# Antibody Fv substitutions against a Paenibacillus DUF3221 domain-containing protein

Target, a DUF3221 domain-containing protein from Paenibacillus: MKIFALLLTVLLTFSGCSSMESEGGAQRTEIIGNVTAEQLLAREPGADIFQWEGLVYLNAEEIEWVQEEELEPGDLVGTIQQVYEQNRPFVDGMATVLPEGTEIYESKPHLGPILLAKKGDTYIKYLALIEG

Starting Fv, numbered sequentially along each chain: VH: DVQLQESGPSLVKPSQTLSLTCSVTGDSITNNVWSWIRKFPGNRLEYMGYVFQRDSALYNPSLKSRISITRDTSKNQYYLDLNSVTTEDTATYYCANIANGYWGQGTLVTVSA VL: DIVLTQSPATLSVTPGNSVSLSCRASQSVLFKLHWYQQKSHESPRLLIKAADQRLSGIPSRFSGSGSGTDFTLSINSVETEDFGMYFCQQSLAFPFTFGGGTKLEIK

Here is the predicted structure of the unmutated complex.
């Protein structure tokens, strides 16, 4: 009993450090899931991105296969809610470059990983950064 | 723990449709990407396509006229249909959620008369 | 399609030595390059994602580096359990593609 109580105390301190596991994960670079906005911006600080429905969308103007797709705007899926500021969590509806109020559309024909951002009379293709 | 398991026939005749099911436990398929990948004899891997949020799908152009990937979120299952198969479609078929490193065990499908 | 060229095709190594496996993309995939191990009759096992991010449970002797078109998987002090096939995979350009693989075998 007494030896087990000491072990339980050690385990409880580990359990109480759930934020520590998050920091340890970042420190150890073992990340599960699709790339996050924070991860991308750490590598590409000037990246033109927005987050939508838990996915990071990257400006695809320099991505050849995306530019080759003949796409028109489909249904409106939402608008950019705010511009990203450093030292804040990156959340859905945030963008680094697109201004607040920018309309985001599905593509037509529907290519699921591509969304269209309206800029004046034109549309900019954005590609979801999925890991596979 | 998340598990993916392929099920379906191990033998299909040429010109028929290959139909496989991926059953997922431990996570919901309503979000993110759920894919089908196949490995040919000789260790060549081919990404076939995926089903995505809001039931959208994207298919490898090499298979576009023959492939359909669909899902049933109430059963937490997603499906592969590959039409008009030939012996060149003989492969081990995997379902996967690659972003999280989840792969099924794979199922060998032989296309033979 | 983006072609991923892995070299060498076969790499013979004595356990305890270190090796590097190369993957070269025909065009930039940024950091969207992943490394898998696959042993006979097993599913692919994701080792490294996003060029250099080792997954939980993967031994620290595995590491990845590179960006753009030129990527390396390094295995320090190869162990007997490491023998098998290694594939790279890109997830930037659809269709996503795999390299032809490097077979790591005992010398």
């Amino acid at each position: 009993m007494k030896i087990f109580a000491l072990l339980l105390t050690v385990l409880l301190t580990f359990s109480g450090c759930s934020s520590m596991e998050s920091e340890g994960g970042a420190q150890r670079t073992e990340i599960i899931g699709n790339v996050t906005a924070e991860q991308l911006l750490a590598r590409e600080p000037g990246a033109d991105i927005f987050q939508w429905e838990g996915l990071v969308y990257l400006n695809a103007e320099e991505i050849e296969w995306v530019q080759e797709e003949e796409l028109e705007p489909g249904d409106l899926v939402g608008t950019i809610q705010q511009v990203y500021e450093q030292n804040r969590p990156f959340v859905d509806g945030m963008a680094t470059v697109l201004p607040e109020g920018t309309e985001i559309y599905e593509s037509k024909p529907h290519l699921g990983p591509i969304l269209l951002a309206k800029k004046g009379d034109t549309y900019i293709k954005y590609l979801a950064l999925i890991e596979g | 723990d998340v598990q993916l398991q392929e099920s379906g026939p191990s033998l299909v005749k040429p010109s028929q449709t290959l139909s496989l099911t991926c059953s997922v436990t431990g996570d919901s398929i309503t979000n993110n990407v759920w894919s089908w990948i196949r490995k040919f004899p000789g260790n060549r891997l081919e990404y076939m396509g995926y089903v995505f949020q809001r039931d959208s799908a994207l298919y490898n152009p090499s298979l576009k006229s023959r492939i359909s990937i669909t899902r049933d979120t109430s059963k937490n299952q997603y499906y592969l249909d590959l039409n008009s198969v030939t012996t060149e479609d003989t492969a081990t078929y995997y379902c996967a959620n690659i972003a999280n490193g989840y792969w099924g065990q794979g199922t060998l499908v032989t296309v033979s008369a | 399609d983006i072609v991923l060229t892995q070299s060498p095709a076969t790499l013979s190594v004595t356990p305890g030595n270190s090796v590097s496996l190369s993957c070269r993309a025909s065009q930039s995939v940024l950091f969207k390059l992943h490394w898998y191990q696959q042993k006979s009759h097993e599913s692919p096992r994701l080792l490294i994602k996003a060029a250099d991010q080792r997954l939980s449970g993967i031994p620290s002797r595995f590491s990845g580096s590179g960006s753009g078109t030129d990527f390396t998987l390094s295995i320090n002090s190869v162990e007997t359990e490491d023998f098998g096939m290694y594939f790279c995979q890109q997830s930037l350009a659809f269709p996503f593609t795999f390299g032809g693989g490097t077979k790591l075998e005992i010398k």

All structures and binding effects described here are predicted by computation, not measured in a laboratory.

## Heavy-chain I29V/Q53R

Heavy-chain I29V/Q53R is predicted to strengthen binding relative to the starting Fv, which serves as the initial reference. In CDR-H2, Gln53 only grazes target Glu53. Arg53 forms a salt bridge with that glutamate, hydrogen-bonds to its backbone, and rests against both it and target Leu55. A long, positively charged side chain suits an acidic site with a hydrophobic neighbor.

Position 29 in CDR-H1 has no stable target contact as either residue, so the arginine is the likelier contributor, although it is not tested alone. This mutant becomes the reference.

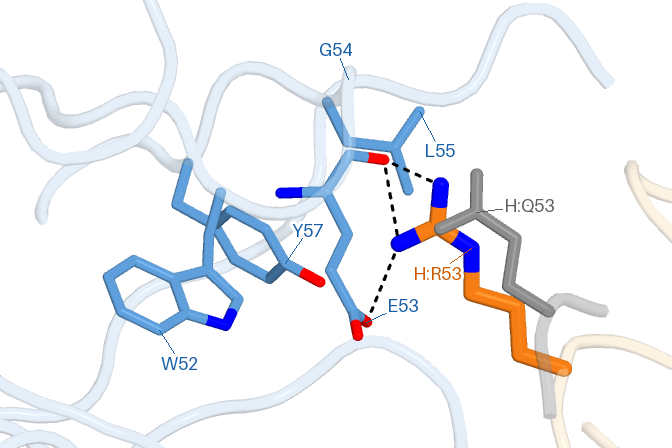
Heavy-chain Q53R near target Glu53, Leu55 and Tyr57, with the old side chain in gray, the new one in orange and target residues in blue. Only one of the repeated predictions is pictured each time, with dashes for its possible hydrogen bonds; the text counts only contacts that most of the models share.

## Heavy-chain Y50V with light-chain F31D/R54W

The mutant combining heavy-chain Y50V with light-chain F31D/R54W is predicted to bind more weakly. Light-chain Phe31 in CDR-L1 lies against target Val35, Leu40 and Arg43, and the short, charged aspartate keeps none of these contacts. Heavy-chain Val50 loses the tyrosine's marginal contacts with target Pro113 and Ile130, while light-chain Trp54 settles against target Arg28.

The Fv also shifts on the target, and heavy-chain Phe52 and Arg53 both lose contact with target Leu55. Poorer hydrophobic packing is a plausible cause, but it cannot be assigned to one substitution. The reference stays unchanged.

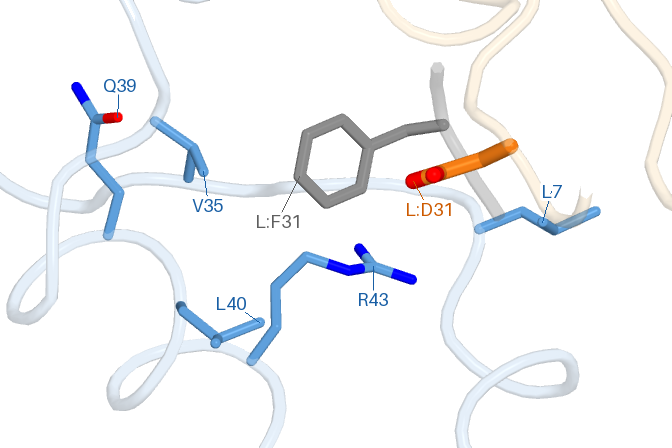
Light-chain F31D with target Val35, Leu40 and Arg43.

## Light-chain A93G

Light-chain A93G is favored by the calculation. This CDR-L3 position only brushes target Trp65 before and after, so the contacts do not explain the gain. Glycine may let the loop adopt a more comfortable backbone conformation. The substitution is carried forward in the reference.

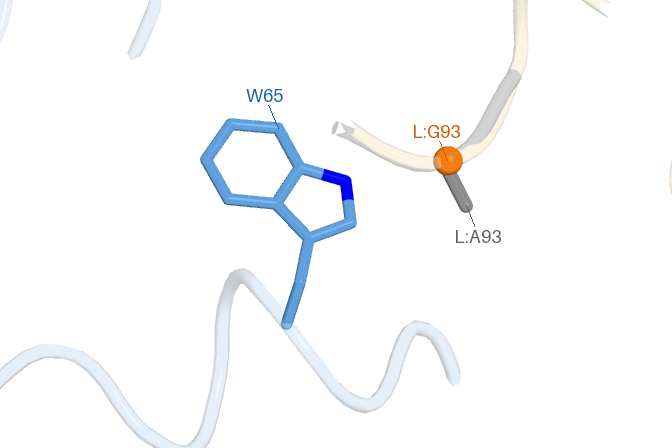
Light-chain A93G beside target Trp65.

## Heavy-chain A99E with light-chain G93L

Pairing heavy-chain A99E with light-chain G93L is predicted to diminish binding. In CDR-H3, Ala99 sits against target Gly33 and Glu131 and shares a main-chain hydrogen bond with Gly33. Glu99 keeps only glancing contacts, perhaps because it is too large for this close approach and brings negative charge near Glu131.

The binding orientation changes, and heavy-chain Asn100 also loses its hydrogen bond to target Gly33. Light-chain Leu93 meets target Phe4, but it replaces the favorable glycine, so either substitution could be costly. Neither is kept.

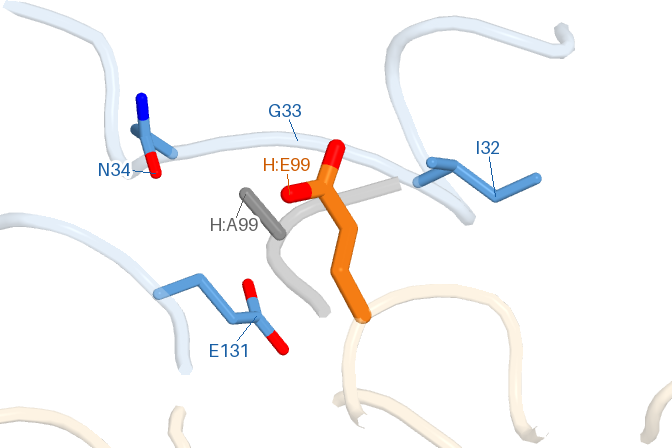
Heavy-chain A99E with target Ile32, Gly33, Asn34 and Glu131.

## Light-chain R54L/S91L

Light-chain R54L/S91L is predicted to be tolerated, with binding about level with the reference. In CDR-L2, Leu54 gives up the arginine's hydrogen bond to the backbone of target Glu21. In CDR-L3, Leu91 replaces the serine's hydrogen bond to target Glu131 with a packing contact. Light-chain Lys49 gains a salt bridge to that glutamate, which may offset the losses. The reference is retained.

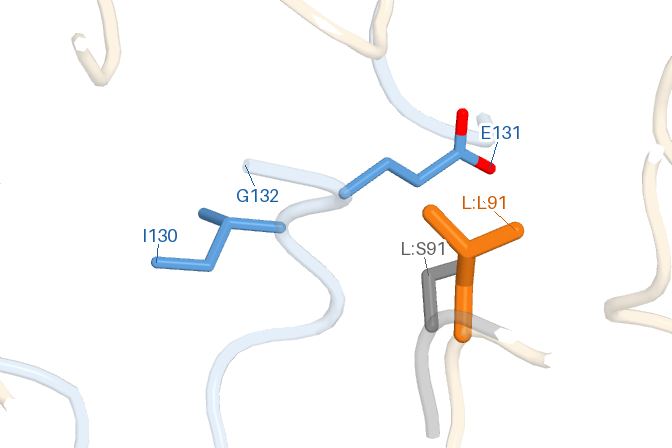
Light-chain S91L beside target Ile130, Glu131 and Gly132.

## Light-chain D52Y

Predicted binding is essentially unchanged by light-chain D52Y. Asp52 in CDR-L2 forms a salt bridge with target Arg43, whereas the tyrosine lies against the arginine. Aromatic rings can be good partners for arginine, which may make this an even trade. A few contacts elsewhere lapse without evident net cost, including the hydrogen bond between heavy-chain Ala99 and target Gly33. The reference keeps Asp52.

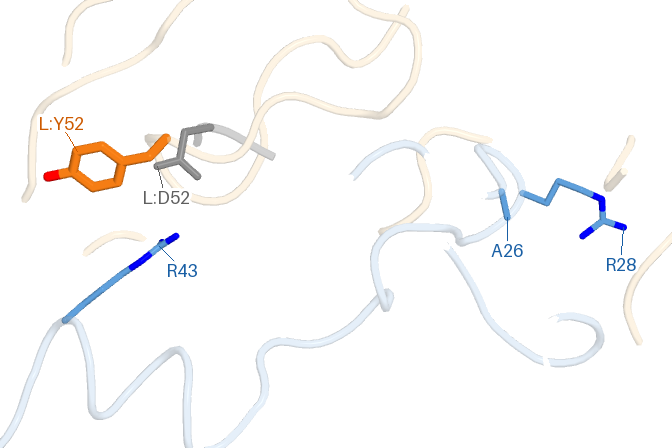
Light-chain D52Y with target Ala26, Arg28 and Arg43.

## Light-chain F31Q

On its own, light-chain F31Q is predicted to weaken binding. Glutamine still reaches target Arg43 but loses the phenylalanine's contacts with target Val35 and Leu40. This mutant isolates position 31 and suggests that these aliphatic side chains need a nonpolar partner, a role that an amide fills poorly. Phe31 stays.

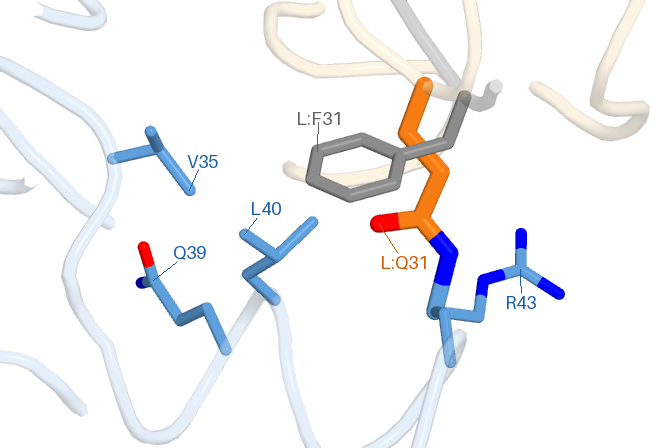
Light-chain F31Q with target Val35, Gln39, Leu40 and Arg43.

## Light-chain D52S/S91R

Light-chain D52S/S91R is predicted to be severely damaging. Ser52 loses the salt bridge to target Arg43. Arg91 lies against target Glu131 and Gly132 and hydrogen-bonds to their backbones, but heavy-chain Ala99 loses both its packing and its hydrogen bond with target Gly33.

Since D52Y tolerates losing the same salt bridge, suspicion falls on the bulky arginine, which may disturb the fit of CDR-H3. Serine lacks the tyrosine's compensating packing, however, and could share the blame. Both substitutions are dropped.

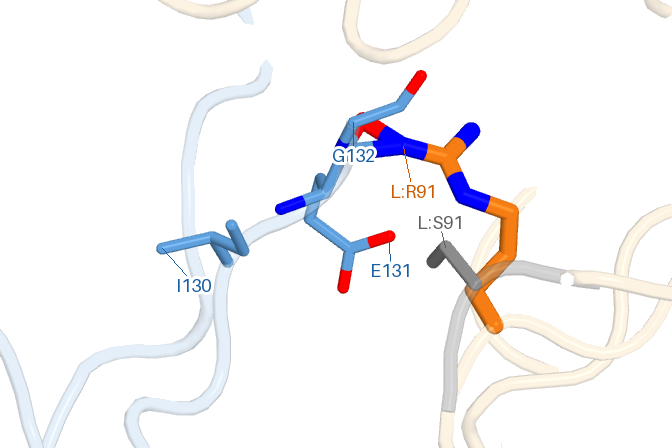
Light-chain S91R beside target Ile130, Glu131 and Gly132.

## Heavy-chain A99M with light-chain S56R

The calculation disfavors heavy-chain A99M combined with light-chain S56R. Heavy-chain Met99 preserves packing with target Gly33 and Glu131 but lacks the main-chain hydrogen bond. In CDR-L2, Ser56 touches target Glu30 and hydrogen-bonds to it through its own backbone, whereas Arg56 merely skims target Gln27.

Together with A99E, this suggests that heavy-chain position 99 prefers a small residue, although both mutants carry a second substitution. The reference stands.

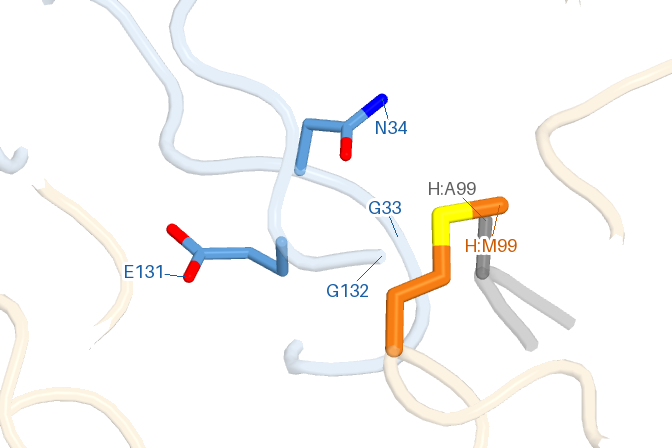
Heavy-chain A99M with target Gly33, Asn34, Glu131 and Gly132.

## Heavy-chain S56K

Heavy-chain S56K is predicted to be neutral. This CDR-H2 serine makes only faint contact with target His110 and Gly112, while lysine reaches His110 to pack and form a hydrogen bond. The cost of ordering and partly desolvating a long, charged side chain may cancel that benefit. Lysine is not adopted.

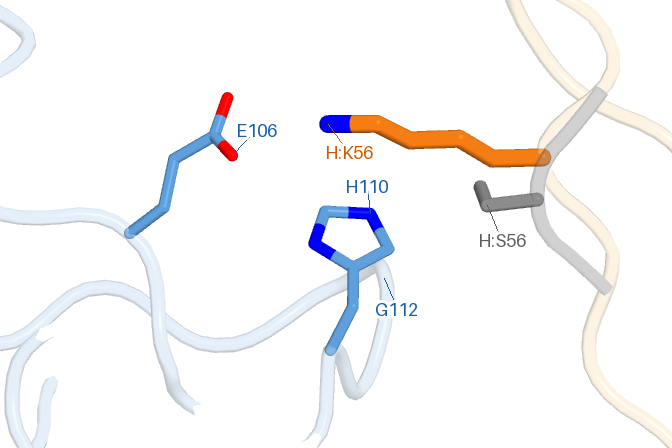
Heavy-chain S56K near target Glu106, His110 and Gly112.

## Heavy-chain S56D with light-chain F94W

Together, heavy-chain S56D and light-chain F94W are predicted to boost binding. Heavy-chain Asp56 hydrogen-bonds to target His110 and fits against both His110 and Gly112, although heavy-chain Phe52 loses its contact with that glycine. In CDR-L3, Trp94 rests on target Trp65, as the phenylalanine does.

Aspartate may engage the histidine at a lower ordering cost than lysine, and tryptophan offers a broader aromatic surface. Their contributions cannot be separated, and both enter the reference.

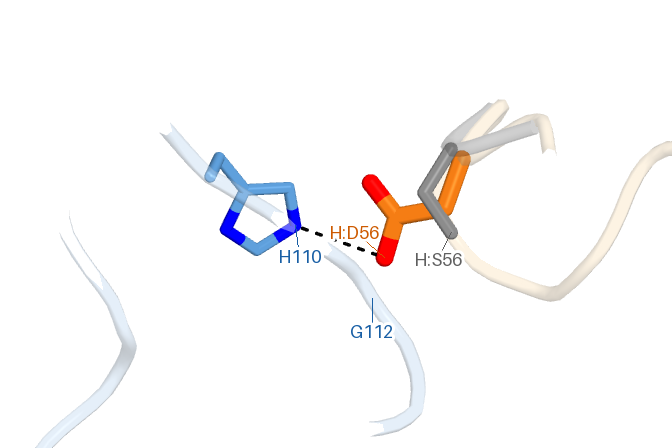
Heavy-chain S56D near target His110 and Gly112.

## Heavy-chain Y102N with light-chain F31Y/G93L

With heavy-chain Y102N and light-chain F31Y/G93L, the Fv is predicted to bind much more weakly. Light-chain Tyr31 retains target Arg43 but loses Val35 and Leu40, just as glutamine does, so even an added hydroxyl may be unwelcome at this patch.

Light-chain Leu93 again displaces the glycine and only grazes target Ile63 and Trp65. Heavy-chain position 102 has no stable target contact either way, though an indirect effect on CDR-H3 is possible. The large loss may combine several costs, and none of the substitutions is retained.

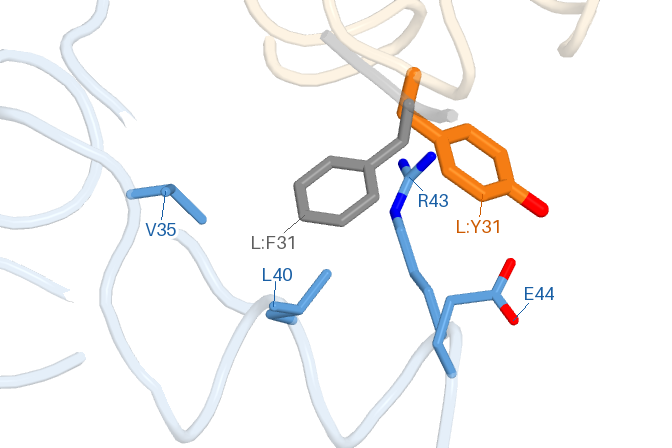
Light-chain F31Y with target Val35, Leu40, Arg43 and Glu44.

## Light-chain H34S/D52K/S56K

Light-chain H34S/D52K/S56K leaves predicted binding about the same. Ser34 in CDR-L1 loses the histidine's hydrogen bond to target Glu131. Lys52 still lies against target Arg43 but puts a like charge where there was a salt bridge. Meanwhile, Lys56 forms a salt bridge with target Glu30, from a position that has no stable contact in the current reference. The gain may balance the losses, and the reference does not change.

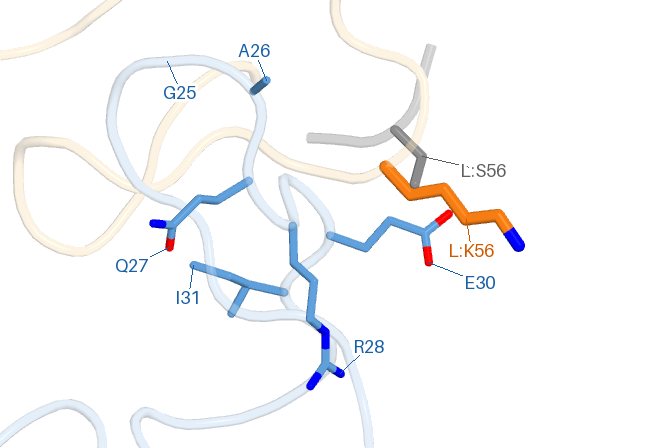
Light-chain S56K near target Gln27, Arg28, Glu30 and Ile31.

## Heavy-chain A57T with light-chain K32L/S91T

Heavy-chain A57T with light-chain K32L/S91T is predicted to be advantageous. In CDR-L1, Lys32 touches target Leu129 and forms a salt bridge with target Glu131. Leu32 instead meets target Val35, adding nonpolar surface to the patch engaged by light-chain Phe31.

Target Glu131 also loses its hydrogen bond from light-chain His34, but gains a salt bridge from light-chain Lys49, which probably makes Lys32 dispensable. Light-chain Thr91 preserves packing against the glutamate, and heavy-chain position 57 remains without a stable target contact. No substitution can be credited individually, and all three are kept.

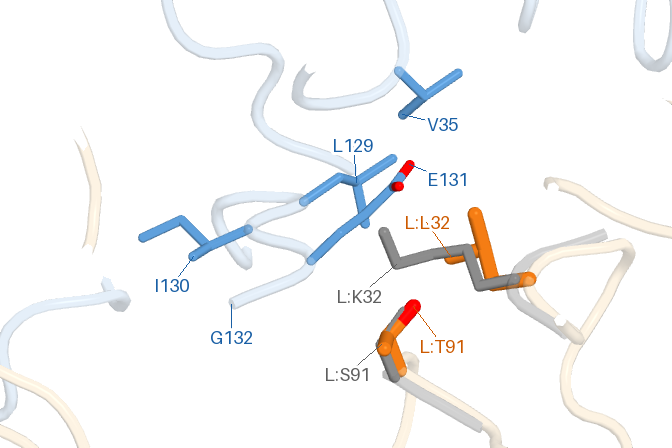
Light-chain K32L/S91T with target Val35, Leu129 and Glu131.

## The resulting Fv

The best design carries heavy-chain I29V/Q53R/S56D/A57T and light-chain K32L/S91T/A93G/F94W. It is predicted to bind far more tightly than the starting Fv, and its interface is modelled with confidence.

Final sequence: VH: DVQLQESGPSLVKPSQTLSLTCSVTGDSVTNNVWSWIRKFPGNRLEYMGYVFRRDDTLYNPSLKSRISITRDTSKNQYYLDLNSVTTEDTATYYCANIANGYWGQGTLVTVSA VL: DIVLTQSPATLSVTPGNSVSLSCRASQSVLFLLHWYQQKSHESPRLLIKAADQRLSGIPSRFSGSGSGTDFTLSINSVETEDFGMYFCQQTLGWPFTFGGGTKLEIK

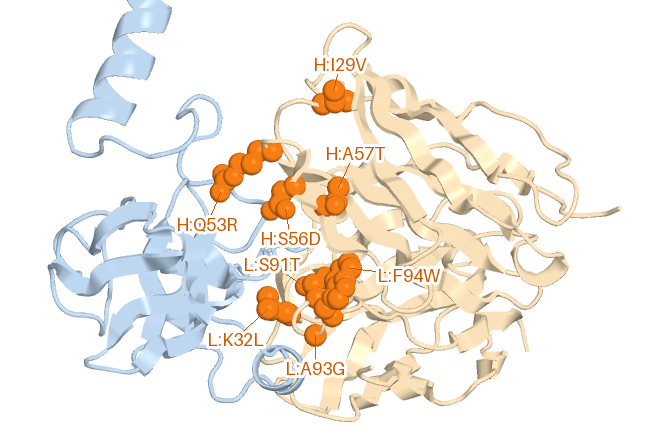
The whole final complex, with the target in pale blue, the Fv in pale orange and side chains that differ from the start as orange spheres.

## What the predictions favor against this target

On the light chain, the predictions favor nonpolar coverage of target Val35 and Leu40. Phe31 has the clearest support, and Leu32 extends the contact. Near target Trp65, they favor glycine at position 93, with an aromatic residue at 94 supplying the packing. Target Glu131 is met by a positive charge from framework Lys49 and an uncharged residue at 91. Position 52 is more permissive despite its salt bridge to target Arg43.

On the heavy chain, the favored design presents Arg53 and Arg54 to target Glu53, and the short, polar Asp56 to target His110. Small Ala99 allows a close backbone approach to target Gly33, which Asn100 also hydrogen-bonds. Val33, Tyr50 and Phe52 provide hydrophobic surface for target Ile130, though none is tested alone.

The calculations argue most clearly against more polar replacements for light-chain Phe31. On evidence from combined substitutions only, they also discourage larger residues at heavy-chain 99, arginine at light-chain 91 and leucine at light-chain 93.